Interviewer: What is the target, and where is the site?

Designer: It is YtrA, a helix-turn-helix transcriptional repressor from Corynebacterium choanae. The site combines an exposed loop bearing proline and leucine with a nearby helix carrying lysines and an aspartate.

Interviewer: Here is the target sequence: MANRSRRAGVENFHMKINPLAETAIFQQIHDAVVDGVATGALGADDPLPSVRYVSQQFNVNPATVKKAYDLLAEEGITVTEPRSGTRIARSRPANRRHEVAEQLQRAIYYGRAIGLDADTLTDMFNEALTTP

And the starting design, a 90-residue minibinder: MSREERFEEIKEELRRQLRNILNLAVESGEFDKKTFHRALRNVYEDIKYEVKQQGLDEYLEEFKEAFEETFRELDKEFEERRREYERRRR

Folding the sequences together gives this model.
């Protein structure tokens, strides 16, 4: 499983971009990286593909890609160095717990509104936690 | 490169990316007007980020005007293509 896959985040990390989707392109790029980190496809110090590479690969403006990468850096998921590009941060402190808590509460409220009881919601949550 | 030249390049990129949205909609057979308009506005907002990142805020009104002009042109073309698509399916 050659060194080649470790040298190019794109090869180990599959980004799908649909400019016609409801989600904005920069958000799609951001979410792809988040998903890659969450599933283990991207690990600490792994480089992200360059802004130029992504722009050319998907025919999107480089500023759109930079916007996504800037957001990831603001969130502490990545670090960007002028000569080294963007890579997954080695340490990712959980300093945005409030945002996660809010999203969880919204999911619970929606679940209740469509008739899911607490036992069902608990089972769904536990199942989601064990899914890679 | 002068500020004006940098801004002109951004405007051309805006026009190119907006046309790319029309081309994708036609190619994919996606003729929902709300979907098309949303995609155009998303491109506008993303490229506006570049105008601000380059410190070209004095050009924001002209950038908006370029978007609105291109939007109208592409919306007209979108409707033309939608009618052609519907005719071929009948």
């Amino acid at each position: 499983m050659a060194n080649r896959s470790r040298r190019a985040g794109v090869e180990n990390f599959h980004m799908k971009i649909n400019p016609l989707a409801e989600t904005a392109i920069f958000q799609q790029i951001h979410d792809a990286v988040v998903d890659g980190v969450a599933t283990g496809a991207l690990g600490a110090d792994d480089p992200l593909p360059s802004v130029r590479y992504v722009s050319q690969q998907f025919n999107v403006n480089p500023a759109t890609v930079k916007k996504a990468y800037d957001l990831l850096a603001e969130e502490g998921i990545t670090v960007t160095e002028p000569r080294s590009g963007t890579r997954i941060a080695r340490s990712r402190p959980a300093n945005r717990r409030h945002e996660v808590a809010e999203q969880l509460q919204r999911a619970i409220y929606y679940g209740r509104a469509i008739g899911l009881d607490a036992d069902t919601l608990t089972d769904m949550f536990n199942e989601a936690l064990t899914t890679p | 490169m002068s500020r004006e030249e940098r801004f002109e390049e951004i405007k051309e990129e805006l026009r190119r990316q907006l046309r790319n949205i029309l081309n994708l909609a036609v190619e994919s057979g996606e003729f929902d007007k709300k979907t098309f308009h949303r995609a155009l506005r998303n491109v506008y907002e993303d490229i506006k980020y570049e105008v601000k990142q380059q410190g070209l805020d004095e050009y924001l009104e002209e950038f908006k005007e370029a978007f609105e002009e291109t939007f109208r042109e592409l919306d007209k073309e979108f409707e033309e293509r939608r009618r052609e698509y519907e005719r071929r399916r009948r």

How do they meet?

Designer: Binder helix 1 reaches target P19, L20, V60 and N61. Binder helix 2 runs from target E22 and A24 to the helical stretch between A63 and D70. All structures and binding effects here are predictions from modelled interfaces, not measurements.

Interviewer: Each round edits the best binder so far, the reference. What does N42->P do?

Designer: Predicted binding is much weaker. Binder N42 rests against target A24, and the variant has no reliable placement. Proline lacks a backbone amide hydrogen, so it probably disrupts helix 2.

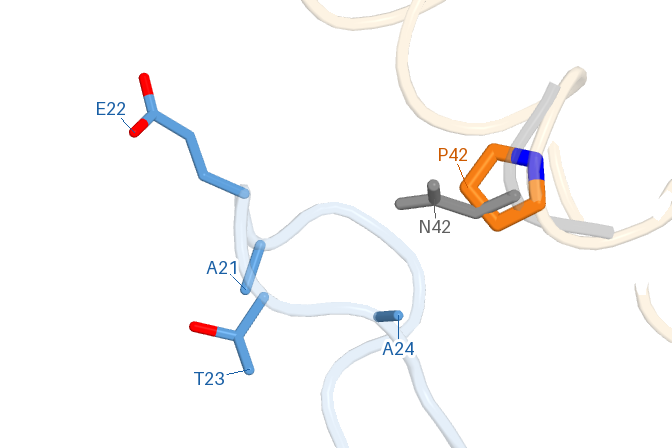
Binder edit N42->P is shown with the old side chain gray, the new one orange, and target A21, E22, T23 and A24 blue. The close-ups each come from a single predicted structure, whose polar contacts are dashed; the text goes by what most predictions agree on, which may be fewer bonds.

Interviewer: And E30->L/L56->K/R81->E?

Designer: It ranks lower. Binder loop residue E30 lies against target L20, while L56 and R81 in helix 3 have no lasting target contact. The variant's position is uncertain, and no single edit can be blamed.

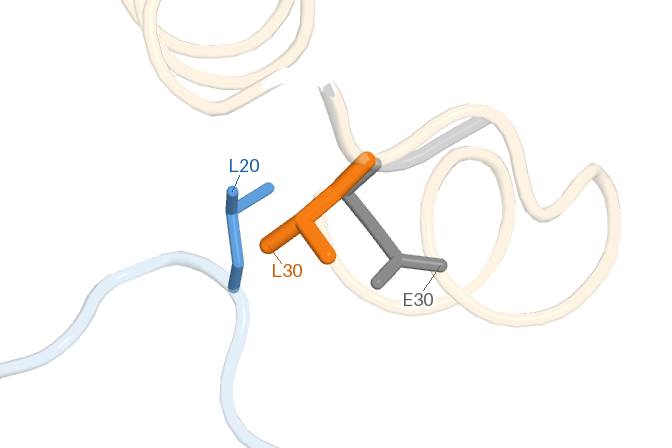
Binder edit E30->L is shown beside target L20.

Interviewer: What about D46->R?

Designer: A large predicted loss. Binder D46, in helix 2, sits against target T64 and forms a salt bridge with K67. Arginine puts a positive charge beside that lysine, which may explain why no convincing complex emerges.

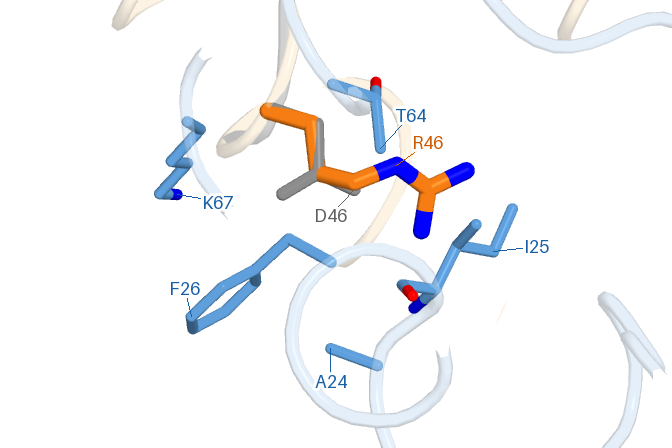
Binder edit D46->R is overlaid on the earlier pose, near target F26, T64 and K67.

Interviewer: How does D46->N/E50->Y fare?

Designer: Predicted affinity is far lower, and the docking is unresolved. Asparagine removes the charge paired with target K67, while tyrosine adds bulk where binder E50 meets target A63. Either could be responsible.

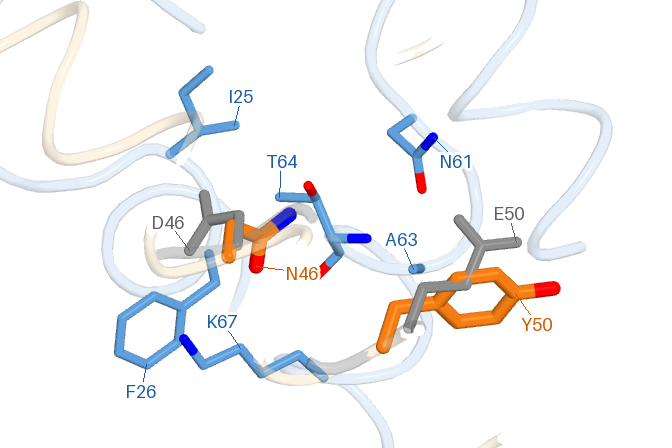
Binder edits D46->N/E50->Y are overlaid on the earlier pose, near target A63, T64 and K67.

Interviewer: And A25->G/R38->E?

Designer: Predicted binding is greatly reduced, with no dependable arrangement. Binder A25 grazes target L20, and binder R38 lies against target E22. Glycine may loosen helix 1, and the new glutamate may repel E22.

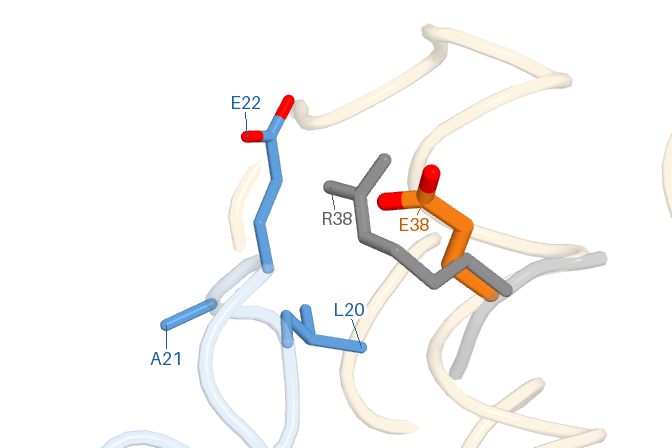
Binder edit R38->E appears with target L20, A21 and E22.

Interviewer: What comes of Q17->S/E50->V?

Designer: A predicted gain, making this the reference. In helix 1, binder Q17 leans on target V60, whereas the shorter serine hydrogen-bonds to target N61. Binder V50 keeps the contact with target A63, whose methyl group plausibly suits a nonpolar neighbour. Binder D46 also settles against target K67, though binder Q53 loses its hydrogen bond to target K66. The two edits' effects cannot be separated.

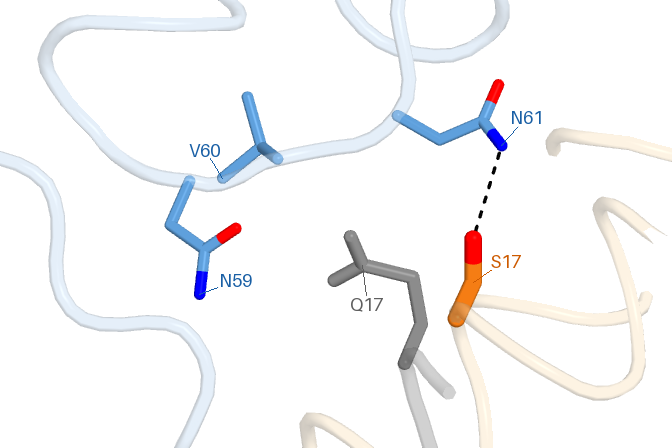
Binder edit Q17->S appears with target N59, V60 and N61.

Interviewer: What about I21->V/N42->R/D46->L/V50->P?

Designer: It ranks far lower and cannot be placed reliably. Binder I21 skims target P19 and L20, and binder N42 meets target A24. Likelier causes are leucine erasing D46's bonds to target T64 and K67, and proline distorting helix 2 opposite target A63.

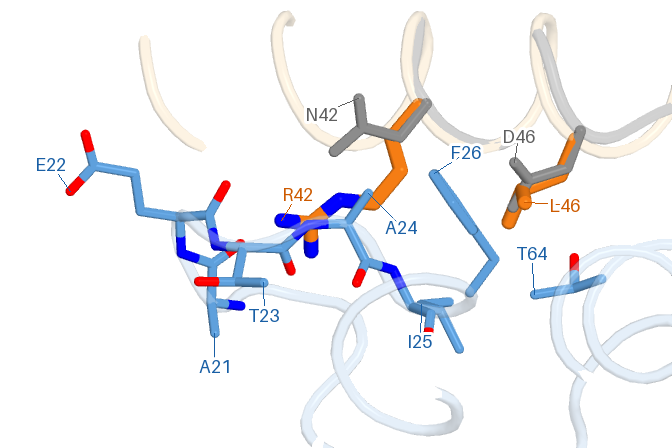
Binder edits N42->R/D46->L are overlaid on the earlier pose, near target A24, F26 and T64.

Interviewer: And E13->V?

Designer: Predicted binding is much weaker, with no settled pose. Binder E13, in helix 1, only brushes target N61 in the reference, so the contacts do not explain a loss this large.

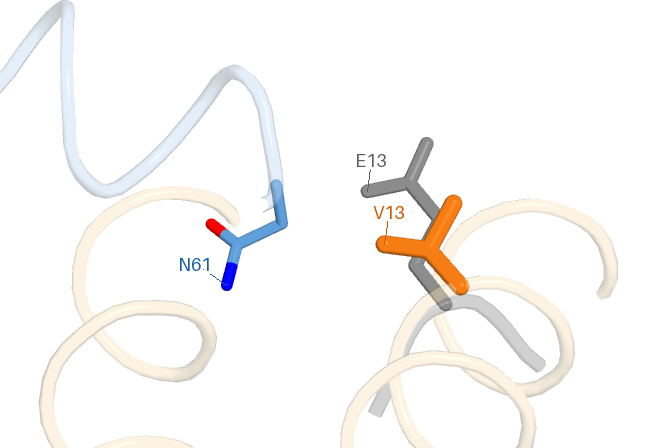
Binder edit E13->V is shown beside target N61.

Interviewer: How about L24->I/A25->D/N42->Y/Y49->L?

Designer: The predicted loss is large, and the placement unclear. Binder L24 and A25 face the target's nonpolar P19 and L20 patch, where aspartate may fit poorly. Tyrosine at 42 could crowd target A24, and leucine at 49 cannot keep the hydrogen bond to target D70.

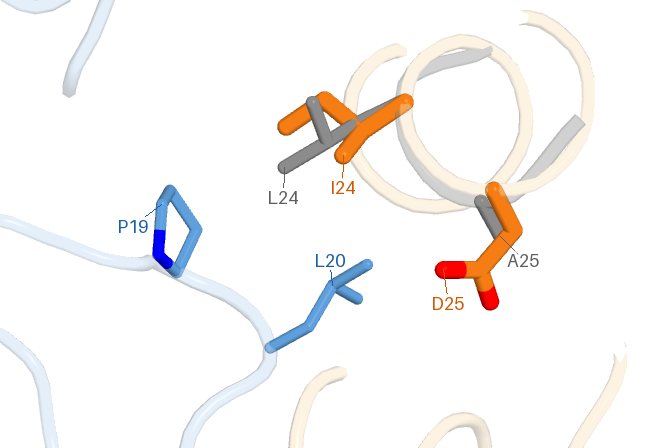
Binder edits L24->I/A25->D are overlaid on the earlier pose, near target P19 and L20.

Interviewer: What does E13->W/A25->R/R38->L/I47->V do?

Designer: Predicted affinity is lower. Binder W13 makes a backbone hydrogen bond to target N61, R25 lies against target L20, and L38 still meets target E22, though without a complementary charge. Binder V47 only grazes target N61 and A63, where isoleucine sits firmly against N61. Binder T35 and N42 lose touch with target L20 and A24, respectively. These losses may outweigh the new contacts.

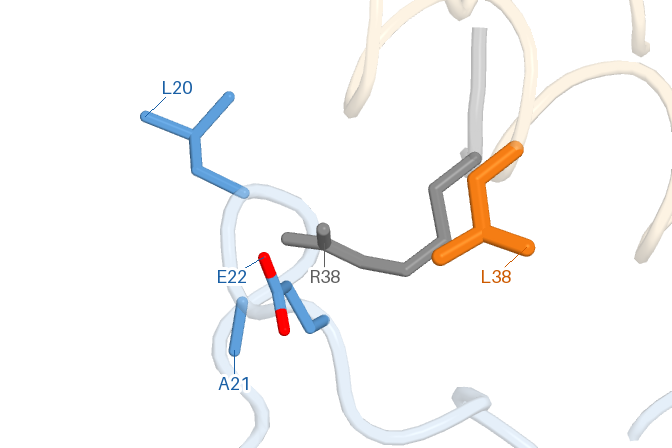
Binder edit R38->L appears with target L20, A21 and E22.

Interviewer: And E13->D/L14->F/R16->I/T35->V?

Designer: Predicted binding is stronger, and all four edits carry forward. Binder D13 still brushes target N61, F14 now does too, and position 16 stays off the interface. In helix 2, V35 swaps threonine's hydroxyl for a methyl, plausibly a better match for the target L20 that both touch. Binder N20 and Q53 gain hydrogen bonds to target N59 and D70, respectively. No edit earns the credit alone.

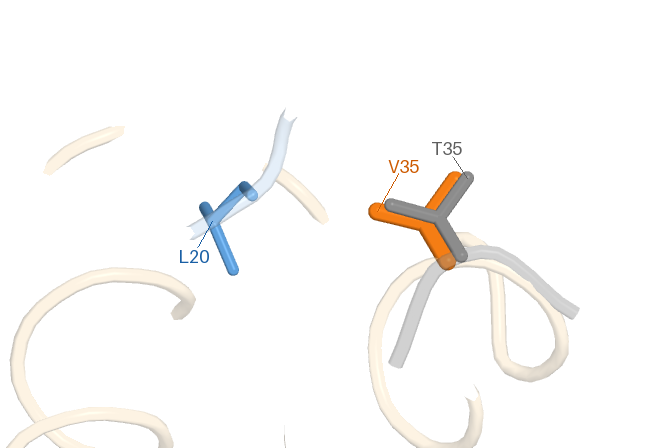
Binder edit T35->V is shown beside target L20.

Interviewer: What happens with Y49->Q?

Designer: Predicted binding is reduced. Binder Y49 lies along target K67 and hydrogen-bonds to D70, while glutamine hardly reaches K67. Binder A39 picks up target L20, but binder N42 loses target A24 and binder D46 loses target T64. The ring seems to steady this stretch of helix 2 against the target.

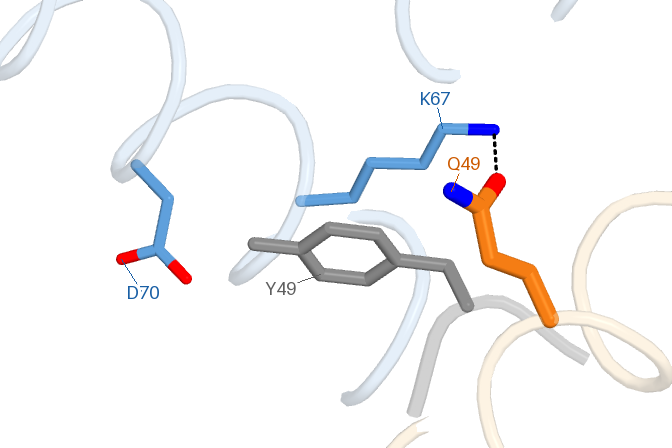
Binder edit Y49->Q appears with target K67 and D70.

Interviewer: And S17->Q/V35->T/V50->D/Q53->M?

Designer: It ranks far lower, without a trustworthy pose. The edits remove the serine bonded to target N61 and the glutamine bonded to target D70, restore a hydroxyl beside target L20, and put a charge against target A63. Any could contribute.

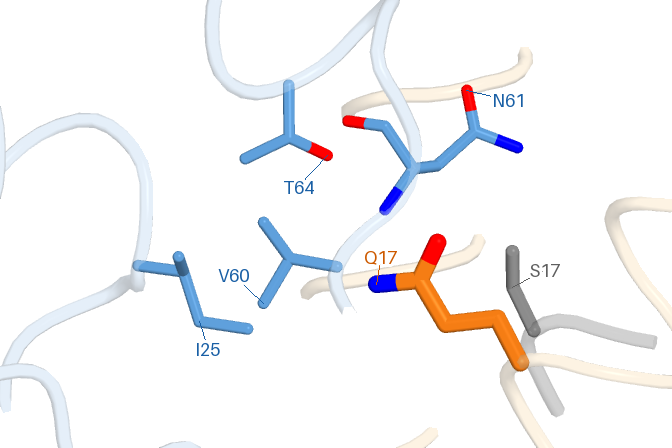
Binder edit S17->Q appears with target I25, V60, N61 and T64.

Interviewer: How does D13->S/I21->A/A25->V/I47->A fare?

Designer: Predicted affinity is much lower, and the binding geometry is uncertain. Binder D13 and I47 adjoin target N61, while binder I21 and A25 face target L20. Cutting both isoleucines to alanine may hollow out the interface or the binder's core.

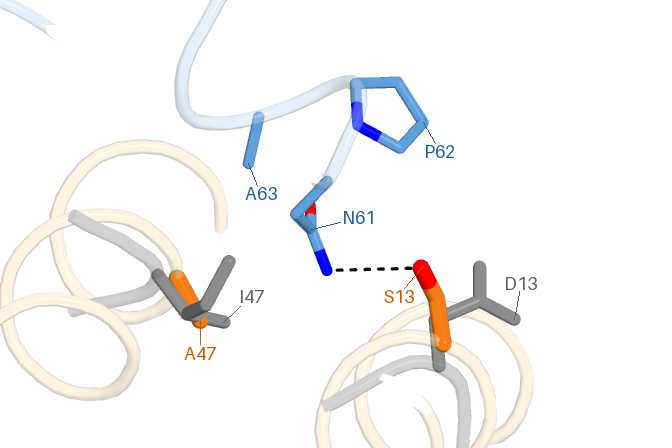
Binder edits D13->S/I47->A appear with target N61, P62 and A63.

Interviewer: What about I47->V alone?

Designer: Predicted binding is improved, and this becomes the reference. One carbon shorter, the side chain shifts its contact from target N61 to A63. Binder S17 now nestles against N61, although binder N42 leaves target A24. The trim may allow a closer fit. The same edit belongs to an earlier losing combination, so a group's outcome need not apply to each member.

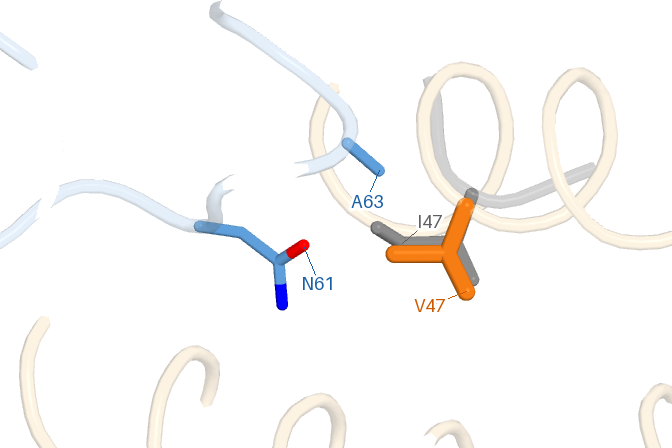
Binder edit I47->V appears with target N61 and A63.

Interviewer: And S28->R/Q54->E/R89->N?

Designer: It ranks higher and becomes the reference. Binder S28, in helix 1, just skims target L20, whereas the longer arginine hydrogen-bonds to target N18. Binder N20 loses its bond to target N59. Binder positions 54 and 89 make no persistent target contact before or after, so R28 is a plausible but unisolated cause.

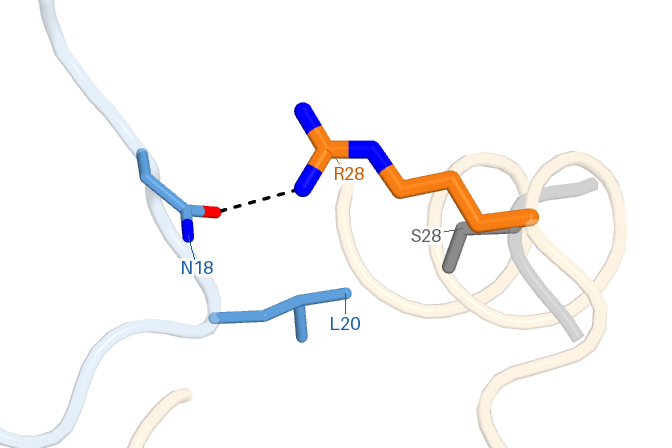
Binder edit S28->R appears with target N18 and L20.

Interviewer: What does L24->T/E61->D do?

Designer: Predicted binding is essentially unchanged, so the reference stays. Threonine covers target P19 and L20 as leucine does, perhaps through its methyl group. Binder position 61, in helix 3, is off the interface.

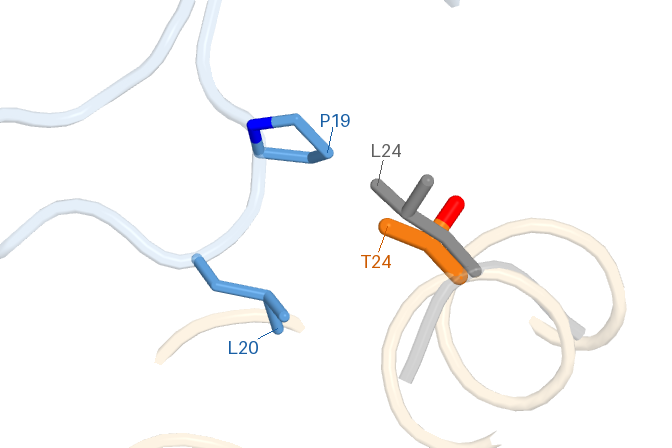
Binder edit L24->T appears with target P19 and L20.

Interviewer: And R19->Q/L24->T?

Designer: It ranks about the same, and neither edit is kept. Binder T24 again preserves the contacts with target P19 and L20, while neither residue at binder position 19 consistently touches the target.

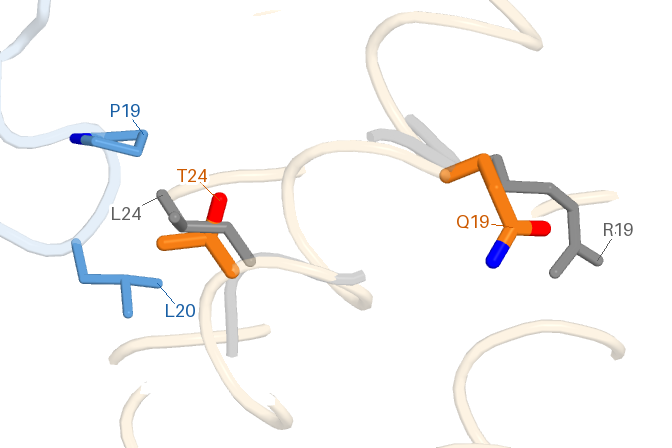
Binder edits R19->Q/L24->T are shown with target P19 and L20.

Interviewer: How about A25->I/V43->E/E45->L/Y49->N?

Designer: A large predicted loss, with no well-defined complex. Binder A25, V43 and E45 lightly touch target L20, N61 and K67, respectively. Asparagine is probably too short to replace binder Y49 against target K67 and D70, and glutamate at 43 may bury a charge.

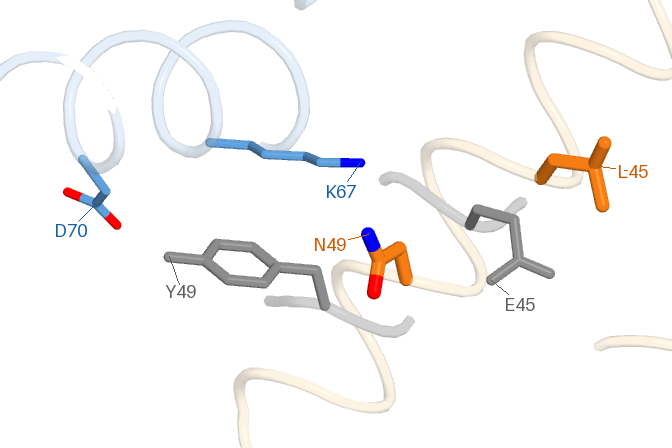
Binder edits E45->L/Y49->N appear with target K67 and D70.

Interviewer: Which design is best overall?

Designer: The one carrying E13->D/L14->F/R16->I/Q17->S/S28->R/T35->V/I47->V/E50->V/Q54->E/R89->N. It ranks far higher than the start, and its interface is confidently predicted.

Its sequence is: MSREERFEEIKEDFRISLRNILNLAVERGEFDKKVFHRALRNVYEDVKYVVKQEGLDEYLEEFKEAFEETFRELDKEFEERRREYERRNR

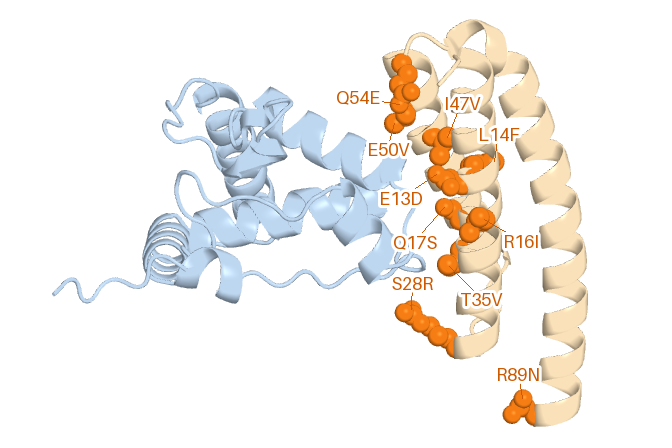
The whole final complex has the target pale blue and the binder pale orange, with side chains that differ from the start as orange spheres.

Interviewer: What does this target want from a binder?

Designer: Against the target's helix, the predictions favor aspartate at binder 46 for target T64 and K67, and tyrosine at 49 for target K67 and D70. Single edits support both. Binder Q53 adds hydrogen bonds to target K66 and D70, and compact valines at 47 and 50 meet target A63. Around target N61, they favor short polar side chains, binder S17 and D13, though both arrive alongside other edits.

At the target's loop, they favor nonpolar cover for P19 and L20, from leucine or threonine at binder 24 and valine at 35, with binder E30 alongside. Arginines at binder 28 and 38 reach target N18 and E22.

They disfavor proline within helix 2, a positive charge at binder 46, valine at 13 and loss of the tyrosine at 49. Reversing the charge at 38 and cutting 21 and 47 down to alanine also look risky, but that evidence comes only from combined edits.